Designing a minibinder against an archaeal 16S rRNA aminocarboxypropyltransferase

Target sequence: MKLFVYNALECDPEKCTAIRLEKNDKVEAFYQIRKIPREVILLDPLTEKAFSPADEEIVEQHGLLAVDCSWKNIDSIGEIRTGRESRSLPYLVAANPTHYGRPTILSTVESLAAALCILGHREKAESLLEGFKWGHTFFELNEEPLEAYSKAEDSAEIVRIQEEFLPGEMT

Starting binder sequence: NLEKLFEKFARLMREAAEESGDEEFLKEAEEIMREFAKARSEGSLEGILDAMRKLYTILGKYGMDDHFMNNAFIIYQKLRVKAAQ

This is the structural model for those sequences.
């Protein structure tokens, strides 16, 4: 299974999970959109279709792409999205120190690890997070939802399952 | 229930507009609210979800406080659950 990252170089290099993953040979990093393989599955928070176990075969054959860019430059996902299949992750919470407990701001490594868990590749997900002192906390925070998502048949079921984990009151 | 979620979405947008001093944010937010109102009047849940994705995007793009992003995401996901039922 091939794991890819497009890195927009918008984060502090010492805190950037994408740079750490590349340095540890866990992912292949791209710094130019034109070099990204065409047939990858793109993790994209702005797409309608949820990532699910039904994506296993495509991800195995063509790989999985995460994008490391700021929300200020989220429009750049549009260039990457064109001509590619995109998936959004279901509800999960961040363990990284910058956004601890926040549902919308997973780090690049957390996004890849979540996708691997949903596909049933828990050991590979653990390998990605080994280099991060907070990595085990990600699994502790998300153990129940990740297990439930991994048993889903398809995207529609992922969307229904996440209802159990959404906060009841938030505002 | 769907109407309660629609009201939360509208309130979140108004609160973000009141807190923002950025005229470009306000212009984009106003356009999104018109799309939301149109989709709501037509009973188009897909149109409402699209408007919410756009709101979510501009909240992040213009650097609004994280509580707006988090609330918008939760409302959006609850609506997606309803749409799948």
């Amino acid at each position: 299974m091939k794991l890819f990252v497009y890195n927009a170089l918008e984060c502090d290099p010492e805190k950037c999970t994408a740079i750490r993953l590349e340095k540890n040979d866990k992912v292949e990093a791209f710094y130019q959109i034109r070099k990204i393989p065409r047939e990858v599955i793109l993790l994209d928070p702005l797409t309608e279709k949820a990532f699910s176990p039904a994506d296993e075969e495509i991800v195995e054959q063509h790989g999985l792409l995460a994008v490391d860019c700021s929300w200020k430059n989220i429009d750049s996902i549009g260039e990457i999205r064109t001509g590619r299949e995109s998936r959004s992750l279901p509800y999960l919470v961040a363990a990284n120190p910058t956004h601890y407990g926040r549902p919308t701001i997973l780090s690049t490594v957390e996004s890849l690890a979540a996708a691997l868990c949903i596909l049933g590749h828990r050991e590979k997900a653990e390998s990605l997070l080994e280099g991060f002192k907070w990595g085990h906390t990600f699994f502790e925070l998300n153990e129940e939802p990740l297990e439930a998502y991994s048993k889903a048949e398809d995207s529609a079921e992922i969307v229904r399952i996440q209802e159990e984990f959404l906060p009841g009151e938030m505002t | 229930n769907l109407e309660k979620l629609f009201e939360k979405f509208a309130r979140l947008m108004r609160e973000a507009a009141e807190e923002s001093g950025d005229e470009e944010f306000l212009k984009e937010a106003e356009e999104i609210m018109r799309e939301f109102a149109k989709a709501r009047s037509e009973g188009s849940l897909e149109g409402i979800l699209d408007a919410m994705r756009k709101l979510y995007t501009i909240l992040g793009k213009y650097g609004m406080d994280d509580h707006f992003m988090n609330n918008a995401f939760i409302i959006y996901q609850k609506l997606r659950v309803k749409a799948a039922q």

All structures and binding outcomes here are computed predictions, and none has been tested by experiment.

The first candidate changed Lys61 to Tyr in the binder's third helix, and was predicted to leave it just as able to bind. The lysine had formed a salt bridge with target Asp75, whereas the tyrosine lay against target Trp71 and Lys72 and made a backbone hydrogen bond to the latter. The trade appeared even, and the starting design remained the baseline.

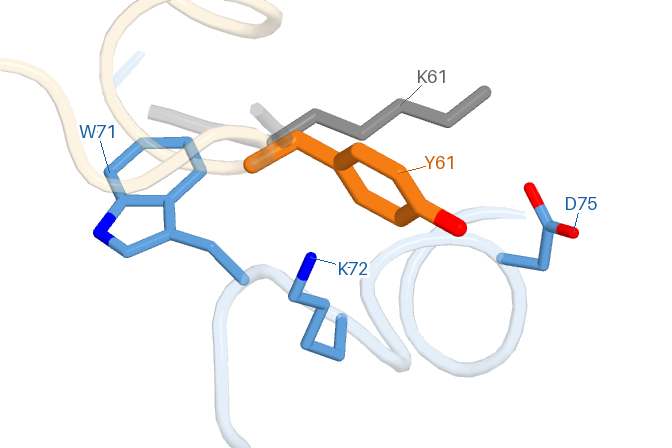
Lys61 to Tyr, with the old side chain in gray, the new one in orange, and target Trp71, Lys72 and Asp75 in blue. Only one of the repeated predictions is pictured each time, with dashes for its possible hydrogen bonds; the discussion ignores those that don't recur across predictions.

The candidate with Arg80 to Glu, in the fourth helix, was expected to bind far less avidly than the baseline. The arginine had hydrogen-bonded to the backbone of target Glu48 and rested on Val159. The variant could not be placed reliably, perhaps because glutamate could not donate that bond and brought a negative charge toward Glu48. It was dropped.

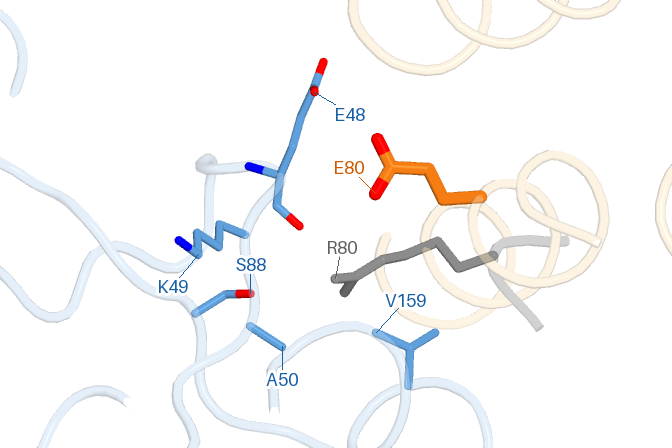
Arg80 to Glu, with target Glu48, Lys49 and Val159.

When Tyr76 to Arg was introduced in the same helix, predicted binding improved. The tyrosine had only grazed target Thr47 and Glu48. Arginine hydrogen-bonded to the backbone of target Pro45, Leu46 and Thr47 and formed a salt bridge with Glu48, as binder Arg80 now also did. A long, positive hydrogen-bond donor seemed well suited to this loop's carbonyls and acidic side chain. This became the baseline.

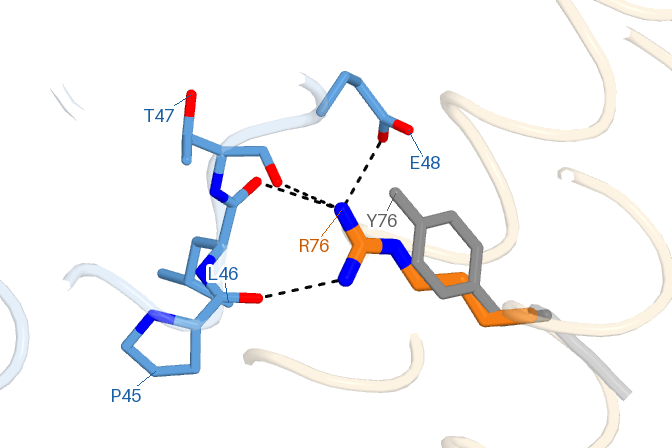
Tyr76 to Arg, with target Pro45, Leu46, Thr47 and Glu48.

Asn71 to Phe together with Phe73 to Gln left a much weaker predicted binder. In the fourth helix, Asn71 had touched target Met170, and Phe73 had sat against target Tyr91, Pro103 and Thr104. No dependable complex emerged, so added bulk at one position could not be distinguished from lost aromatic packing at the other. Neither was kept.

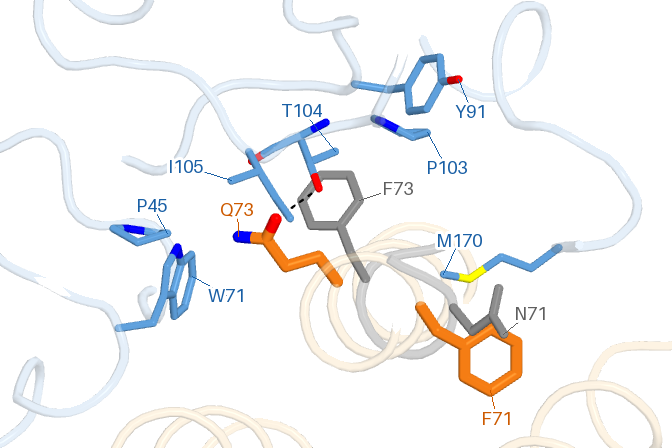
Asn71 to Phe and Phe73 to Gln, with target Tyr91, Pro103, Thr104 and Met170.

The candidate combining Arg80 to Leu and Ala84 to Glu was predicted to be better able to bind. Leucine still lay against target Glu48, though without the arginine's polar bonds. Near the binder's end, where alanine had made no lasting contact, Glu84 reached target Ala156 and Val159 and formed a salt bridge with Arg160. Elsewhere, binder Arg76 lost part of its network, and binder Asn71 gained a hydrogen bond to target Thr171. Extending the interface may have outweighed the losses, and the pair entered the baseline together.

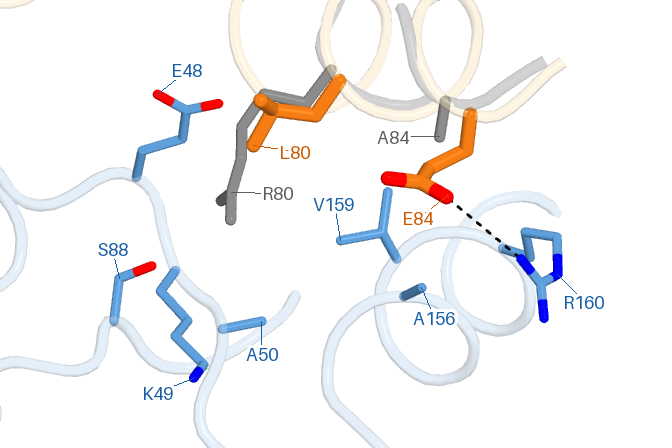
Arg80 to Leu and Ala84 to Glu, with target Glu48, Ala156, Val159 and Arg160.

The candidate with Glu15 to Lys, in the first helix, was expected to bind about as well as the baseline. Neither residue held a steady contact with the target, which probably explained why reversing the charge mattered so little. The baseline stood.

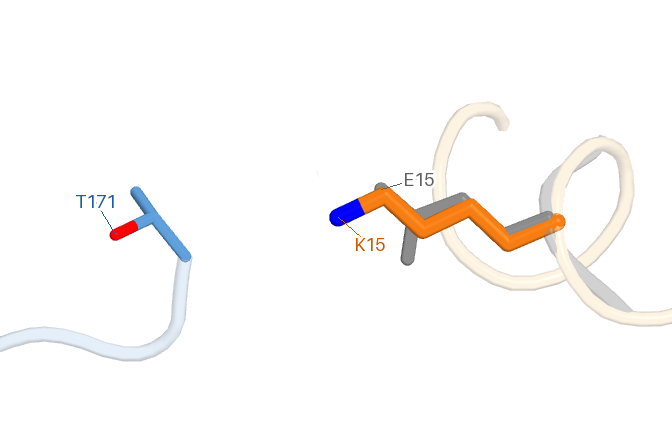
Glu15 to Lys, with target Thr171.

With Arg53 to Ile and Met69 to Ile, predicted binding weakened. Position 53, in the third helix, touched target Leu46 either way. In the fourth helix, however, Met69 had rested on target Trp71, and the shorter, branched isoleucine lost that contact. Binder Asp50 also came close to the like-charged target Glu48. Either effect might have contributed, and the pair was discarded.

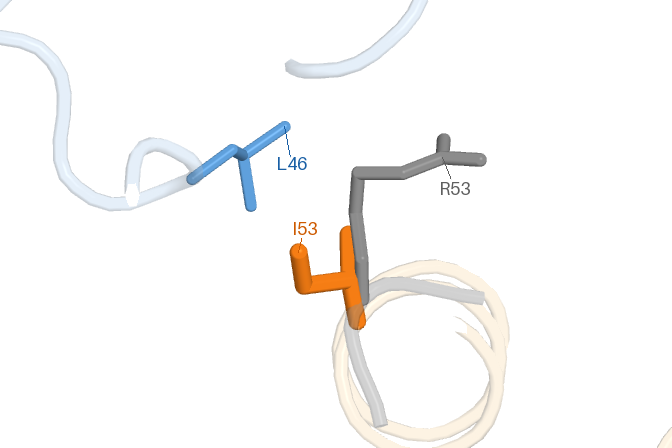
Arg53 to Ile, with target Leu46.

Lys8 to Arg left an equally good binder in the prediction. This first-helix lysine had touched target Met170, while arginine found no steady partner. The contact seemed dispensable, and the baseline was unchanged.

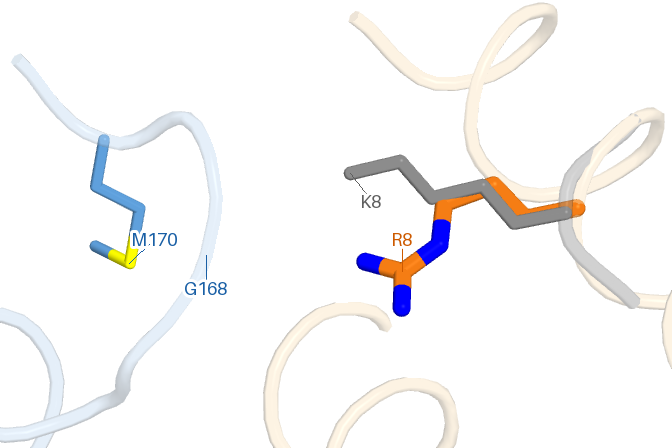
Lys8 to Arg, with target Gly168 and Met170.

The candidate with Asn71 to Asp and Phe73 to His was predicted to remain just as able to bind. Aspartate stayed against target Met170 but lost the hydrogen bonds to Thr171. The smaller histidine ring kept contact with target Thr104 but no longer reached Tyr91 or Pro103. The lost contacts apparently mattered little, and the baseline was retained.

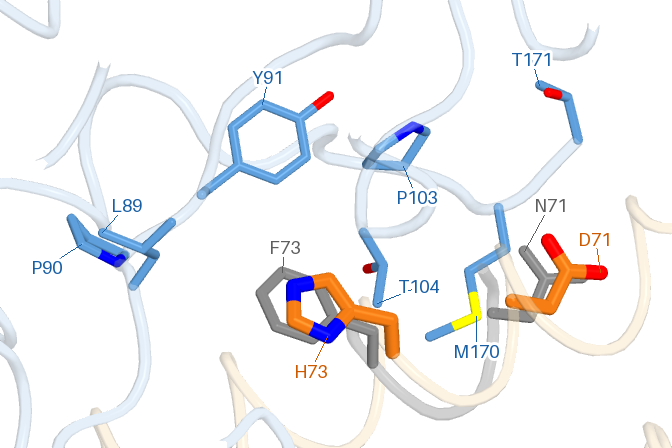
Asn71 to Asp and Phe73 to His, with target Tyr91, Pro103, Thr104, Met170 and Thr171.

The candidate with Ile75 to Leu, in the fourth helix, was predicted to bind about as avidly as the baseline. Isoleucine had packed against target Met170, which leucine only brushed. A close fit here seemed unimportant, and the substitution was not adopted.

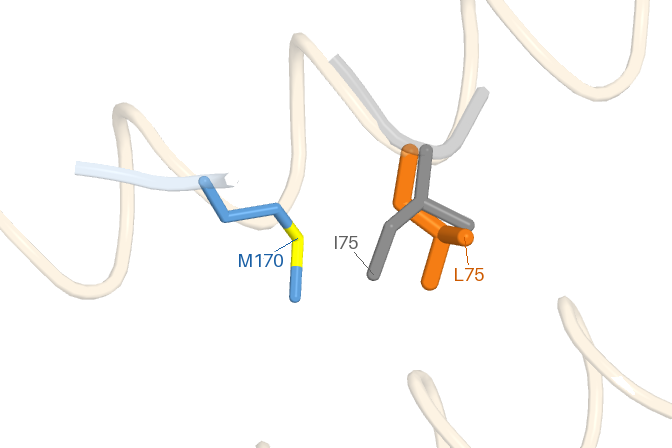
Ile75 to Leu, with target Met170.

When Asn70 to Gln, Arg76 to Glu and Lys78 to Trp were introduced together, predicted binding fell sharply. Gln70 stayed beside target Arg102 and Pro103 but lost the hydrogen bond to Thr104. Glu76 gave up the arginine's bond to the backbone of target Thr47 and made no steady contact. Trp78 added packing on target Glu163 but lost a backbone bond to Gly168. Placing an acid near target Glu48 was a plausible cause, although the three effects could not be separated. All were dropped.

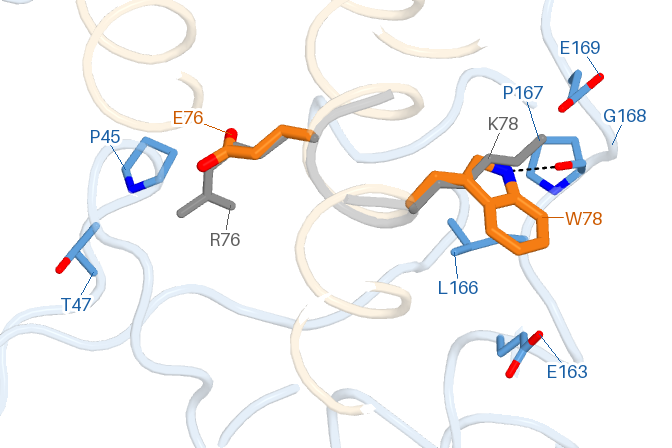
Arg76 to Glu and Lys78 to Trp, with target Thr47, Glu163, Leu166, Pro167 and Gly168.

Thr57 to Val, in the third helix, gave an equally good predicted binder. Threonine had skimmed target Leu46, Ile74 and Asp75. The similarly sized valine settled against Asp75, and binder Arg53 gained a salt bridge to that residue. These additions brought no evident benefit, so the baseline stayed.

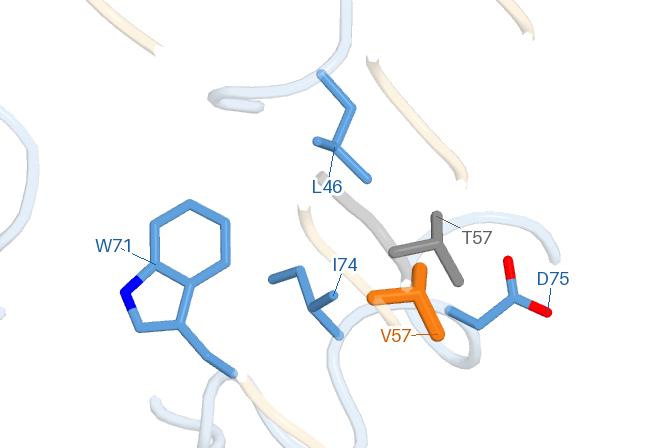
Thr57 to Val, with target Leu46, Ile74 and Asp75.

The candidate carrying Lys78 to Glu and Leu80 to Met was predicted to be less able to bind. Lys78 had lain along target Leu166 and hydrogen-bonded to the backbone of Pro167 and Gly168, whose carbonyls a glutamate could not satisfy. Met80 made only glancing contact with target Glu48, where leucine had packed. Both positions loosened, and neither substitution was kept.

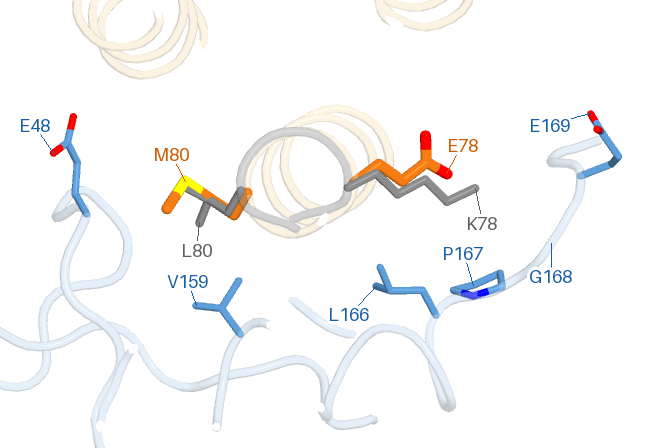
Lys78 to Glu and Leu80 to Met, with target Glu48, Leu166, Pro167 and Gly168.

The candidate pairing Phe73 to Arg with Glu84 to Gln was expected to bind less avidly than the baseline. Arg73 hydrogen-bonded to the backbone of target Thr104 but left Tyr91 and Pro103. Gln84 kept its packing and bonded to the backbone of target Ala156, but lost the salt bridge with Arg160. Since the candidate with His73 had tolerated the same packing loss, the missing salt bridge or a positive charge near target Arg102 seemed likelier explanations. The pair was set aside.

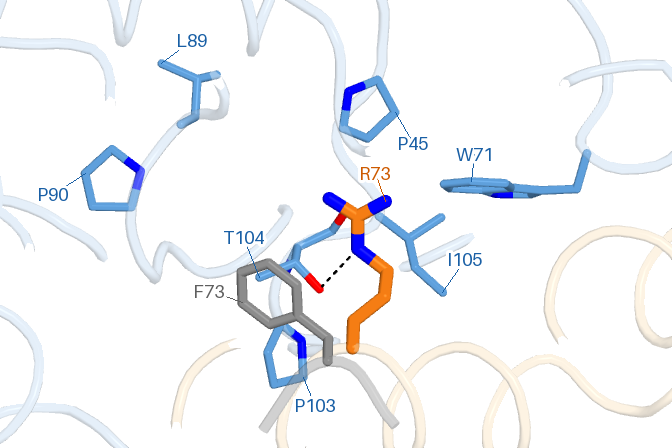
Phe73 to Arg, with target Pro103 and Thr104.

With Gly60 to Ile and Gln77 to Met, predicted binding weakened greatly, and no trustworthy placement was found. Gly60, in the third helix, had approached target Lys72 closely enough for a hydrogen bond between backbones, and isoleucine may not have fitted. Gln77, in the fourth, had touched target Leu166 and hydrogen-bonded to Gln162, a bond methionine was ill suited to replace. Either could have been responsible, and both were discarded.

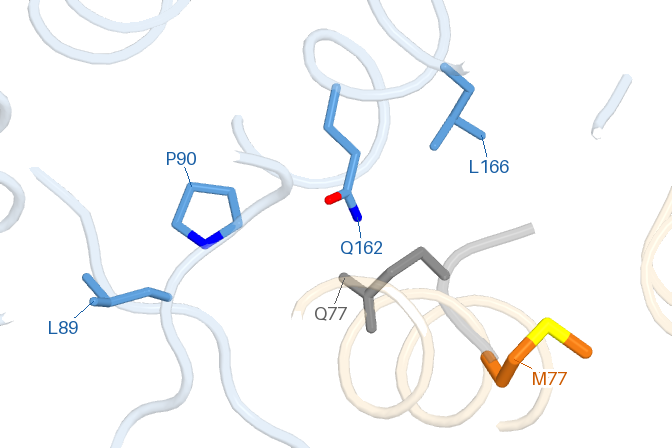
Gln77 to Met, with target Gln162 and Leu166.

Glu31 to Arg, Leu49 to Arg and Asn70 to Leu together left a much stronger predicted binder, which sat differently on the target. Position 31, in the second helix, had no steady contact before or after. In the third helix, Arg49 replaced leucine's packing on target Glu48 with a salt bridge. Leu70 gave up the asparagine's hydrogen bond to target Thr104 and nestled among Tyr91, Leu166, Pro167 and Met170, while binder Asp66 formed a salt bridge with target Arg102. Better matching of both charge and nonpolar surface probably helped, though no single substitution could be credited. All three joined the baseline.

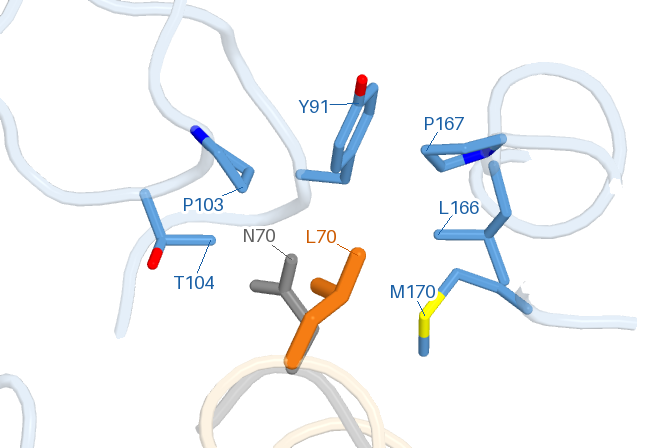
Asn70 to Leu, with the old binder overlaid on the new pose, and target Tyr91, Leu166, Pro167 and Met170.

Phe73 to Pro was predicted to leave the binder far less able to bind. In the shifted arrangement, the phenylalanine had rested on target Ser88. Proline lacks a backbone amide hydrogen and probably distorted the fourth helix, which carried most of the interface. No reliable complex was obtained, and the baseline stood.

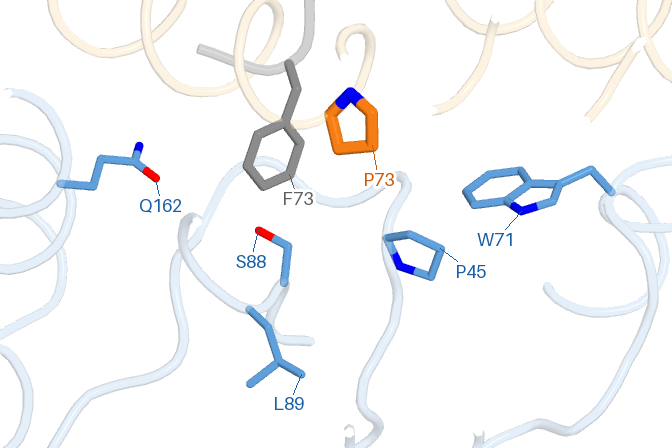
Phe73 to Pro, with target Pro45, Trp71 and Ser88.

The candidate with Phe73 to Gln was predicted to bind more avidly than the baseline. Where the ring had simply leaned on target Ser88, the amide hydrogen-bonded to that serine and to the backbone of Pro45 and Thr47. Binder Glu84 also gained a salt bridge with target Lys49, although binder Arg76 lost one with Glu48. The substitution was kept. It had fared very poorly alongside Asn71 to Phe, suggesting that either that partner or the earlier binding arrangement had been unfavorable.

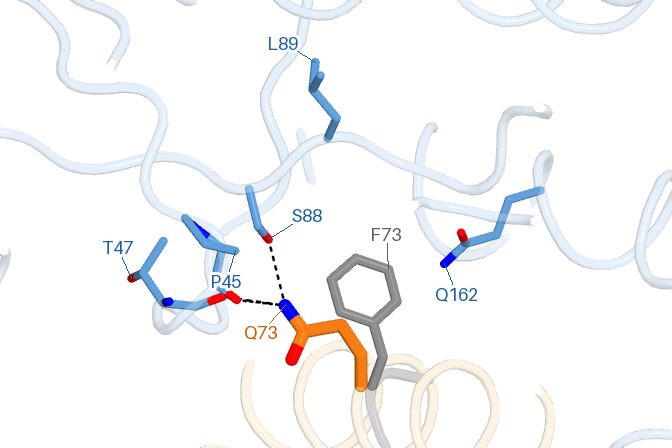
Phe73 to Gln, with target Pro45, Thr47 and Ser88.

This last candidate was the best overall, with a confidently modelled interface and far better predicted binding than the start. It carried Glu31 to Arg, Leu49 to Arg, Asn70 to Leu, Phe73 to Gln, Tyr76 to Arg, Arg80 to Leu and Ala84 to Glu.

Final binder sequence: NLEKLFEKFARLMREAAEESGDEEFLKEAERIMREFAKARSEGSLEGIRDAMRKLYTILGKYGMDDHFMLNAQIIRQKLLVKAEQ

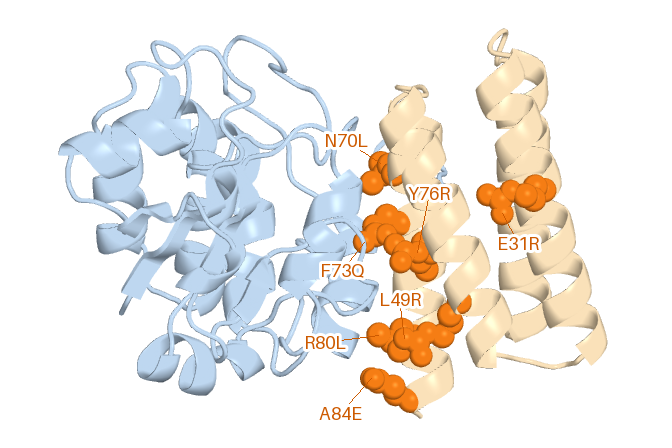
The final complex, with the target in pale blue, the binder in pale orange, and side chains that differ from the start as orange spheres.

The predictions favored an interface carried by the binder's fourth helix and supported by its third. Nonpolar surfaces were met by Leu70 in the target's Tyr91, Pro103, Leu166, Pro167 and Met170 patch, by Met69 and Tyr56 on target Trp71, and by Val81 on target Ala156 and Val159. The target loop from Pro45 to Glu48 suited hydrogen-bond donors and positive charge, supplied by Gln73, Arg76 and Arg49, with Leu80 packed alongside. Binder Gln77 bonded to target Ser88 and Gln162. Further salt bridges joined binder Asp66, Lys78 and Glu84 to target Arg102, Glu163 and Lys49, respectively.

The predictions disfavored glutamate at binder position 80 and proline at 73. Less certainly, because these came only in combinations, they argued against acids at 76 and 78, bulk at 60, and giving up Met69, Gln77 or the charge at 84. The substitutions tried at 8, 15, 57, 61 and 75 made little difference. At position 73, the favored side chain was a neutral amide able to reach the polar groups that the final arrangement placed around it.